The starting design is a 77-residue minibinder that lays its first strand along a strand of its target, bacterial 3-oxoacyl-[acyl-carrier protein] reductase, and rests its first helix against a neighbouring target helix.

Target sequence: MVNNAGLNLDQLLPLTNDEDIDRILNLNIGSVIKLTRNVSRVMLKQNSGSIVNISSIIGSRGFKGTSVYSASKAALDGLTRSLARELGSKGIRVNSLAPGFVDTDMTKNMPEKQKSQIIRRTPMGRLGETDDMTGLVRFLLSPESSFMTGQTIAIDGGLTC

Starting design: MSEELDEYLVKMATFENPDGSYTVYLQVEFADGTKEIYKKRFKSREEMLRRVEAFAAGMFKATTREELLKAEEDFAR

Predicted starting complex, target first:
Amino acid sequence: MVNNAGLNLDQLLPLTNDEDIDRILNLNIGSVIKLTRNVSRVMLKQNSGSIVNISSIIGSRGFKGTSVYSASKAALDGLTRSLARELGSKGIRVNSLAPGFVDTDMTKNMPEKQKSQIIRRTPMGRLGETDDMTGLVRFLLSPESSFMTGQTIAIDGGLTC
Amino acid sequence: MSEELDEYLVKMATFENPDGSYTVYLQVEFADGTKEIYKKRFKSREEMLRRVEAFAAGMFKATTREELLKAEEDFAR
């Protein structure tokens, strides 16, 4: 999944076929839990670590045409919270980074009216850029965030505040 | 031929090894079930953080699966 930068999020639920639903749920629930379990086993032997899940603001703020995507991202953020409680005492942190809309080649294809509406509703008055996101990834993986765990942190210029 | 990027999941996990080096797990899973798992070790924290930041930049810029795979290859190199 492209982190909101994909912007092909106009799939209304009644028009969503079973195959797409099953694919998204399997990716974000079954596979993620199993792989997180395996990685956490290694980290528990080291009593250290930091996990960053790449989420999306659509997991916490509803947008039309995003119901299945929104559910899958909310599930990922739920996993973040639960694992933080399970792993915190072992020095392992778990956080989600939730990007908003990023100015990429994919958002270039977004209708100008839609792009303008997002910008108008964004307190910082612009779409995000990749450089807005990368520093938080680095920070959440560094010891400088040593007291942060279980958080879903939106980087959206204030769009969903 | 570039394909439009479908849904994918990225997970990054890091930890410090007992010898002072750093391990990064980078996992990418695509909606079609294809899984890419990378494990890479770095001697210094700053080098590890720089490499993770560079991957994240490529990931956030990617609009095709080919571009995302290139960011993964650059990270694994």
């Amino acid at each position: 999944m492209v982190n909101n930068a994909g912007l092909n999020l106009d799939q209304l639920l009644p028009l969503t076929n079973d195959e797409d639903i099953d694919r998204i749920l399997n990716l974000n629930i079954g596979s993620v839990i199993k792989l997180t379990r395996n990685v956490s086993r290694v980290m528990l032997k080291q009593n250290s670590g930091s996990i960053v899940n790449i989420s999306s603001i659509i997991g916490s703020r509803g947008f039309k045409g995003t119901s299945v995507y929104s559910a899958s991202k909310a599930a990922l953020d739920g996993l973040t919270r639960s694992l933080a409680r399970e792993l915190g005492s072992k020095g392992i942190r778990v956080n989600s980074l939730a990007p908003g809309f990023v100015d990429t080649d994919m958002t270039k294809n977004m209708p100008e009216k839609q792009k303008s509406q997002i910008i108008r509703r964004t307190p910082m008055g612009r779409l995000g850029e990749t450089d807005d996101m990368t520093g938080l990834v680095r920070f959440l993986l560094s010891p400088e965030s040593s007291f942060m765990t279980g958080q879903t942190i939106a980087i959206d210029g204030g769009l969903t505040c | 031929m570039s394909e439009e990027l479908d849904e994918y999941l990225v997970k990054m996990a890091t930890f410090e090894n007992p010898d002072g080096s750093y391990t990064v797990y980078l996992q990418v899973e695509f909606a079609d079930g294809t899984k890419e798992i990378y494990k890479k070790r770095f001697k210094s924290r700053e080098e590890m953080l720089r490499r993770v930041e560079a991957f994240a930049a490529g990931m956030f810029k990617a609009t095709t699966r080919e571009e995302l795979l290139k960011a993964e290859e650059d990270f694994a190199r």

Binder Met12 and Thr14 pair through their backbones with target Val52 and Ser50. On the binder's helix, Leu49, Val52 and Phe60 supply nonpolar contacts, while Glu46 and Glu53 form salt bridges with target Arg138. All structures and outcomes here come from computation, not from an assay. Each design is made from, and compared with, the best one so far, called the template.

Problem: Binder Lys11, on the first strand, hydrogen-bonds to target Thr36 and rests against Ile51. Binder Phe30, on the second, grazes target Leu27. Do Lys11Thr and Phe30Tyr improve predicted binding?

Solution: Yes, predicted binding goes up sharply, and this becomes the template. Thr11 hydrogen-bonds to target Asn53, and binder Met12 gains contact with target Ile54, while Tyr30 stays peripheral. Threonine suits strands and may settle the pairing, though neither change is tested alone.

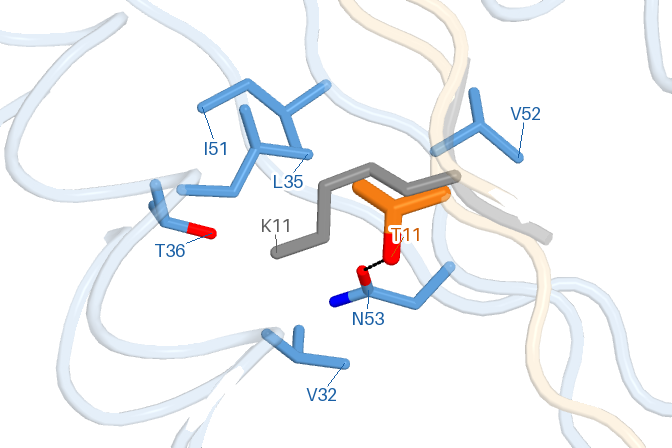
Lys11Thr near target Thr36, Ile51 and Asn53, with the old side chain gray, the new one orange and target residues blue. In every panel, a dashed line is a polar contact in that particular model; the text goes by what most predictions agree on, which may be fewer bonds.

Problem: Binder Glu46, on the first helix, pairs with target Arg138, while binder loop residue Ala62 has no lasting target contact. Do Glu46Trp and Ala62Phe make the modelled binder stickier?

Solution: No, it is predicted to be much less sticky, so the template stays. Trp46 only brushes Arg138, and Phe62 finds no partner. Binder Val10 and Thr11 also lose their hydrogen bonds to target Ile54 and Asn53, suggesting that added bulk disturbs the strand pairing.

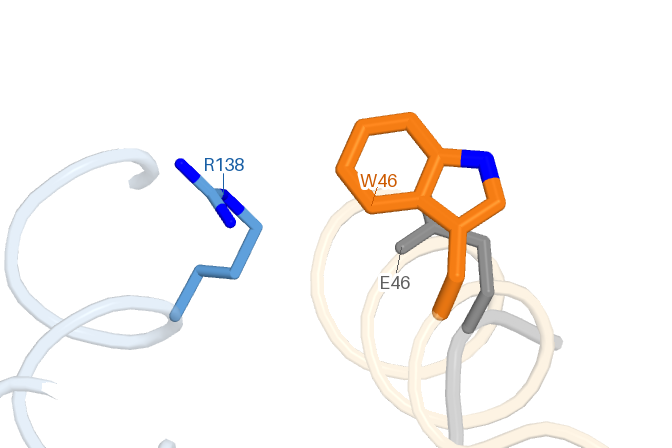
Glu46Trp beside target Arg138.

Problem: Binder Asn17, ending the first strand, grazes target Gln46, and binder Arg50, on the first helix, grazes target Arg138. Would Asn17Gly with Arg50Val bind more weakly than the template, or more strongly?

Solution: Probably neither; the predictions are roughly equal, and the changes are dropped. Both new residues remain marginal to the interface, which may explain the indifference.

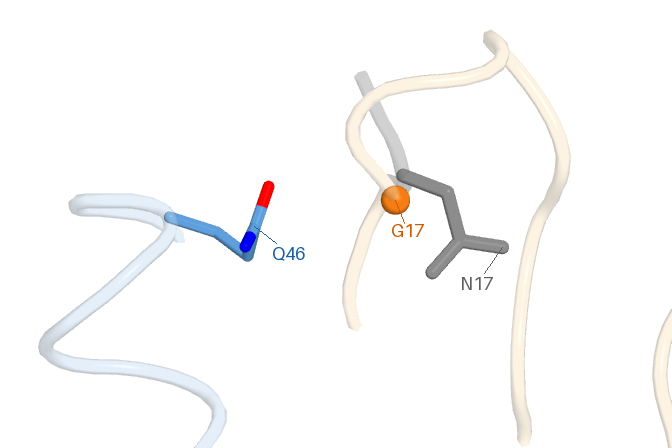
Asn17Gly beside target Gln46.

Problem: Binder Tyr8, early in the first strand, makes only glancing contact with target Lys73. Which way does predicted affinity move with Tyr8Glu?

Solution: Upward in the prediction, making this the template. Glu8 forms a backbone hydrogen bond with Lys73, and binder Gln27 gains one to target Ser31. An acidic side chain plausibly also suits the nearby lysine's positive charge.

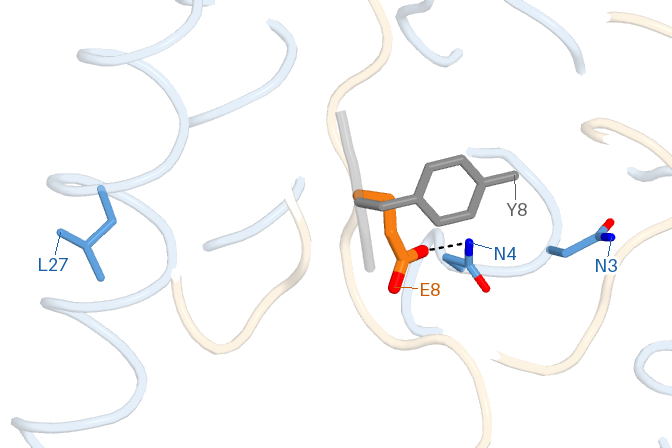
Tyr8Glu with target Asn3, Asn4 and Leu27.

Problem: Binder Met12, midway along the first strand, pairs with target Val52 and nestles against target Ile54, Val137 and Leu141. Is the Met12Trp variant a stronger or weaker binder than the template?

Solution: Much weaker, as computed, and it is set aside. Trp12 keeps those contacts, but binder Ala13, Gln27 and Phe60 lose their respective interactions with target Ile51, Ser31 and Val137. Despite gains near the start of the strand, the large ring probably crowds this hydrophobic patch.

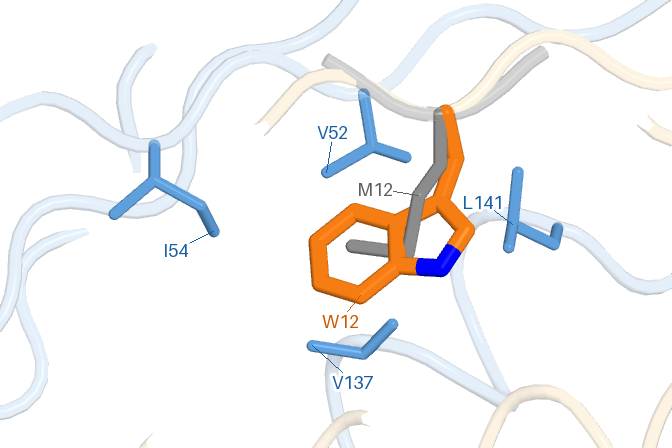
Met12Trp among target Val52, Ile54, Val137 and Leu141.

Problem: Binder Ala57, on the first helix, lightly touches target Thr130 and Thr134. Does Ala57Lys rate as positive, negative or null for affinity?

Solution: Null, by prediction, so Ala57 stays. Lys57 makes a salt bridge with target Asp131, but the cost of ordering a flexible side chain and displacing water may cancel the benefit.

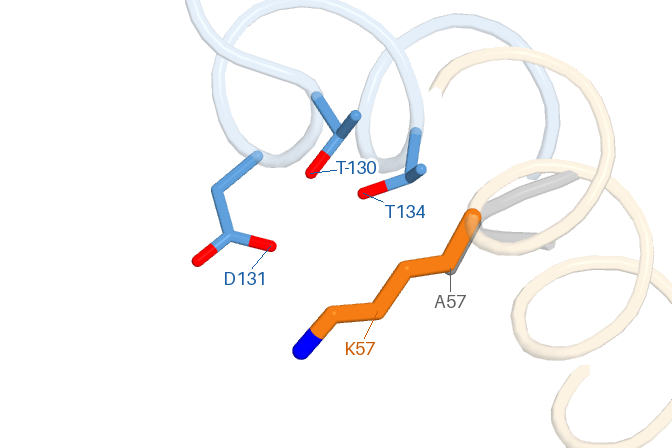
Ala57Lys near target Thr130, Asp131 and Thr134.

Problem: Binder Leu5, in the opening loop, has no regular partner, and binder Arg45, on the first helix, leans on target Pro143. Do Leu5Val and Arg45Tyr improve predicted binding?

Solution: No, predicted binding is far worse, and neither is kept. Val5 reaches target Met106, and Tyr45 lies against target Ser142 and Pro143, while binder Leu49 loses target Leu141. That loss may matter, but the contacts do not readily explain so large a drop.

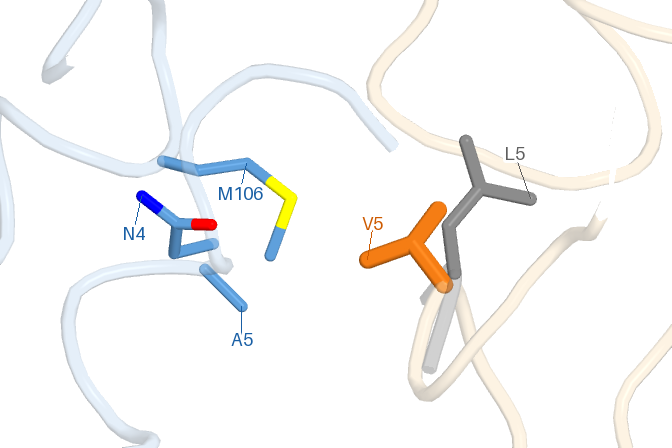
Leu5Val near target Asn4, Ala5 and Met106.

Problem: Binder Pro18, in the loop after the first strand, rests on target Gln46. Does Pro18Asn make the modelled binder stickier?

Solution: No, it is predicted to be about equally sticky, and Pro18 remains. Asn18 replaces the packing with a backbone hydrogen bond to Gln46, apparently an even trade.

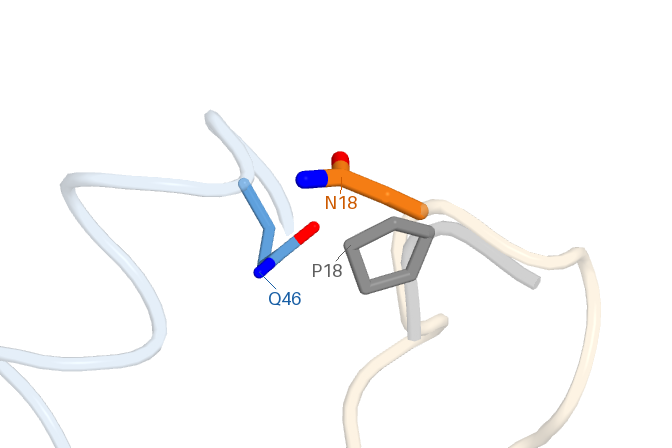
Pro18Asn beside target Gln46.

Problem: On the binder's first helix, Arg50 skims target Arg138, and Ala56 sits against target Thr134 and Val137. Would Arg50Tyr with Ala56Ser bind more weakly than the template, or more strongly?

Solution: Probably neither; computed binding is roughly equal, and the template stands. Tyr50 hardly reaches Arg138, while Ser56 keeps Val137 but loses Thr134. Serine seems small enough to take alanine's place.

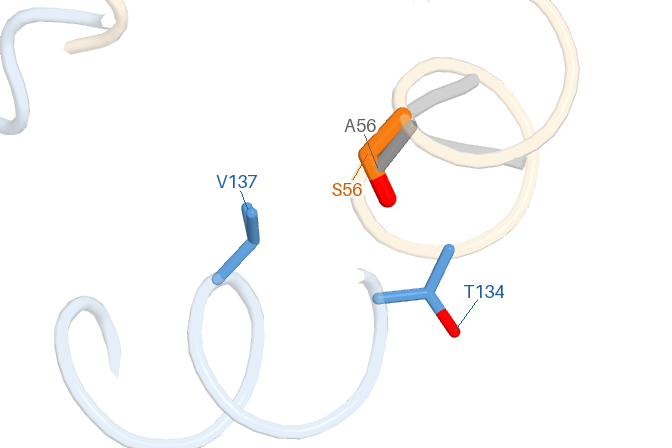
Ala56Ser near target Thr134 and Val137.

Problem: Binder Glu7, on the first strand, lies against target Tyr69. Binder Glu29, on the second, touches target Asn28 and hydrogen-bonds to Ser31. Which way does predicted affinity move with Glu7His and Glu29Asn?

Solution: Upward, as modelled, and both enter the template. His7 has no persistent contact, whereas Asn29 sits against target Leu27 and hydrogen-bonds to its backbone. Binder Glu16 gains a backbone hydrogen bond to target Ser48, and binder Ile37 meets target Leu35. The shorter, neutral asparagine may fit this target helix better, but either change could be responsible.

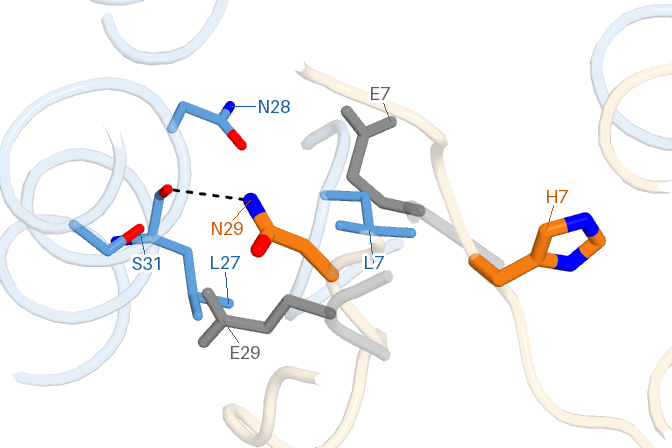
Glu7His and Glu29Asn near target Leu27, Asn28 and Ser31, with the old binder laid onto the new pose.

Problem: Binder Met12 now contacts target Val52, Ile54 and Val137. Binder Gly33, on the third strand, scarcely reaches target Arg23 and Leu27. Is the Met12Leu and Gly33Leu variant a stronger or weaker binder than the template?

Solution: Neither; it is predicted to be on par and is not adopted. Leu12 preserves methionine's packing and backbone pairing, suggesting that a similarly sized nonpolar side chain fits. Leu33 meets target Gly6 and Arg23 without evident benefit.

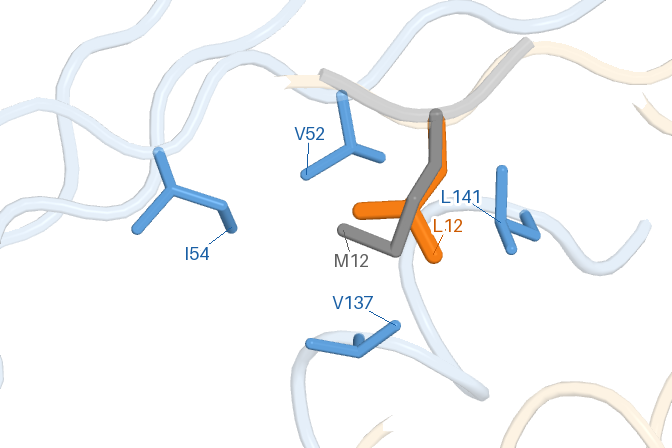
Met12Leu among target Val52, Ile54, Val137 and Leu141.

Problem: Binder loop residue Pro18 touches target Gln46, and the binder's own Val52, on the first helix, presses against target Leu141. Do Pro18Phe and Val52Ala rate as positive, negative or null for affinity?

Solution: Negative, by prediction, so both are discarded. Phe18 still touches Gln46, but Ala52 hardly reaches Leu141, and binder Met12 loses target Ile54. Thinner hydrophobic packing is a likely cause, though the loop change may contribute.

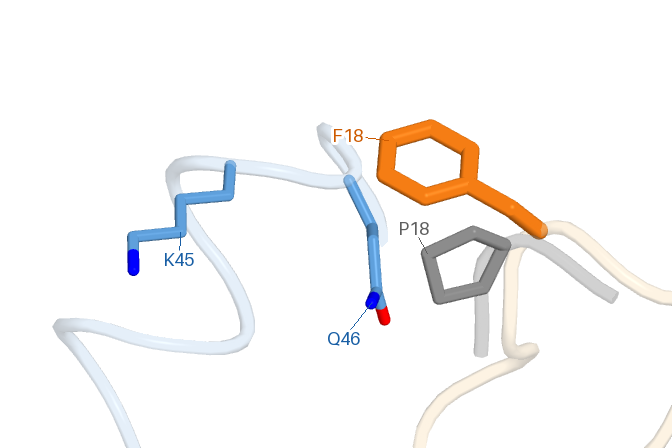
Pro18Phe near target Lys45 and Gln46.

Problem: Binder Glu46, on the first helix, still holds its salt bridge with target Arg138. Does Glu46Tyr alone improve predicted binding?

Solution: No, it is predicted to bind worse, and Glu46 stays. Tyr46 makes no sustained target contact, and binder Gln27 and Lys35 both lose their interactions with target Ser31. Either the missing charge or the added ring could account for this.

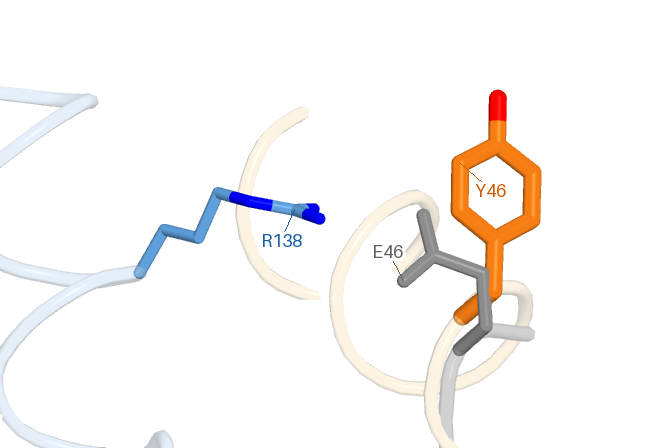
Glu46Tyr beside target Arg138.

Problem: Binder Asp6, in the opening loop, brushes target Asn4. Binder Phe15, on the first strand, covers target Val39, Val42 and Met43. Do Asp6Gly and Phe15Val make the modelled binder stickier?

Solution: No, it is predicted to be less sticky, and the template holds. Gly6 makes only faint contacts. Val15 touches target Met43 and Gln46 but gives up both valines, and the binder's third strand loses contacts with target Ser31 and Leu35. Valine may be too short for this patch, although glycine's flexibility could also matter.

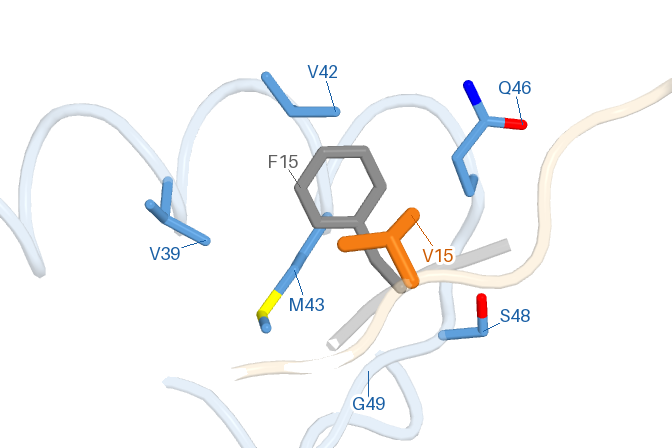
Phe15Val near target Val39, Val42, Met43 and Gln46.

Problem: Binder Glu46 pairs with target Arg138, while binder Glu73, on the second helix, has no stable target contact. Would Glu46Ala with Glu73Phe bind more weakly than the template, or more strongly?

Solution: Probably neither; predicted binding is roughly equal, and the template is unchanged. Neither new residue engages the target. Unless Phe73 compensates, the salt bridge appears dispensable, which points to aromatic bulk as the trouble with tyrosine and perhaps tryptophan here.

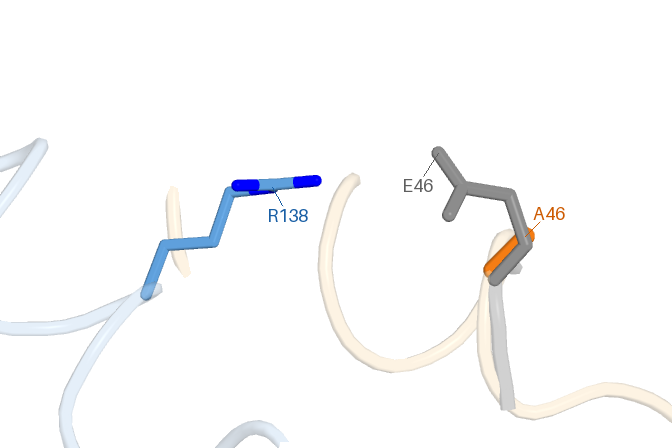
Glu46Ala beside target Arg138.

Problem: Binder Tyr25, on the second strand, rests on target Val39. Binder Lys61, ending the first helix, touches target Thr130 and forms a salt bridge with Asp131. Which way does predicted affinity move with Tyr25Thr and Lys61Thr?

Solution: Downward, as computed, so neither is carried forward. Thr25 touches target Leu35 and Val39, Thr61 hydrogen-bonds to Thr130 without the salt bridge, and binder Lys35 loses target Ser31. Losing the ring, the charge or both may outweigh the new contacts.

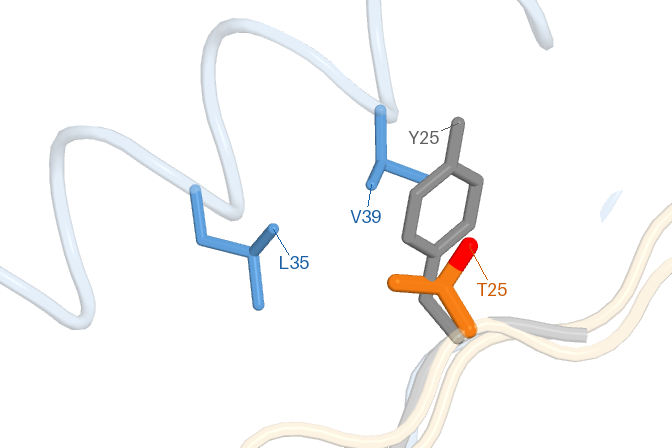
Tyr25Thr near target Leu35 and Val39.

The best design overall carries Glu7His, Tyr8Glu, Lys11Thr, Glu29Asn and Phe30Tyr. It is predicted to bind far better than the start, and its interface is modelled with confidence.

Final design: MSEELDHELVTMATFENPDGSYTVYLQVNYADGTKEIYKKRFKSREEMLRRVEAFAAGMFKATTREELLKAEEDFAR

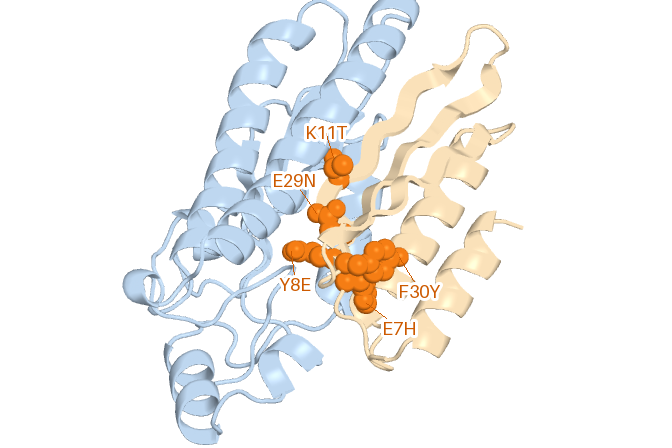
The final complex, with the target pale blue, the binder pale orange and side chains that differ from the start as orange spheres.

The predictions favor a binder whose Val10, Met12 and Thr14 pair through their backbones with target Ile54, Val52 and Ser50. Around that strand they favor glutamate at binder position 8, which ends up in a salt bridge with target Lys73. Short polar side chains at binder positions 11 and 29 also appear to suit target Asn53 and Leu27, though each arrives with a companion change.

For nonpolar packing, they favor methionine or leucine at binder position 12 and, less certainly, keeping binder Phe15 and Tyr25 against target Val39 and binder Leu49 and Val52 against target Leu141. Binder Glu53 and Phe60 also engage the target but are never varied. The changes to avoid are tryptophan at binder position 12, aromatic rings at 46 and the pairing of Leu5Val with Arg45Tyr, and shrinking positions 15, 25, 52 or 61 looks risky. An added salt bridge or peripheral contact need not improve predicted binding, and preserving the strand pairing and its hydrophobic surroundings seems to matter more.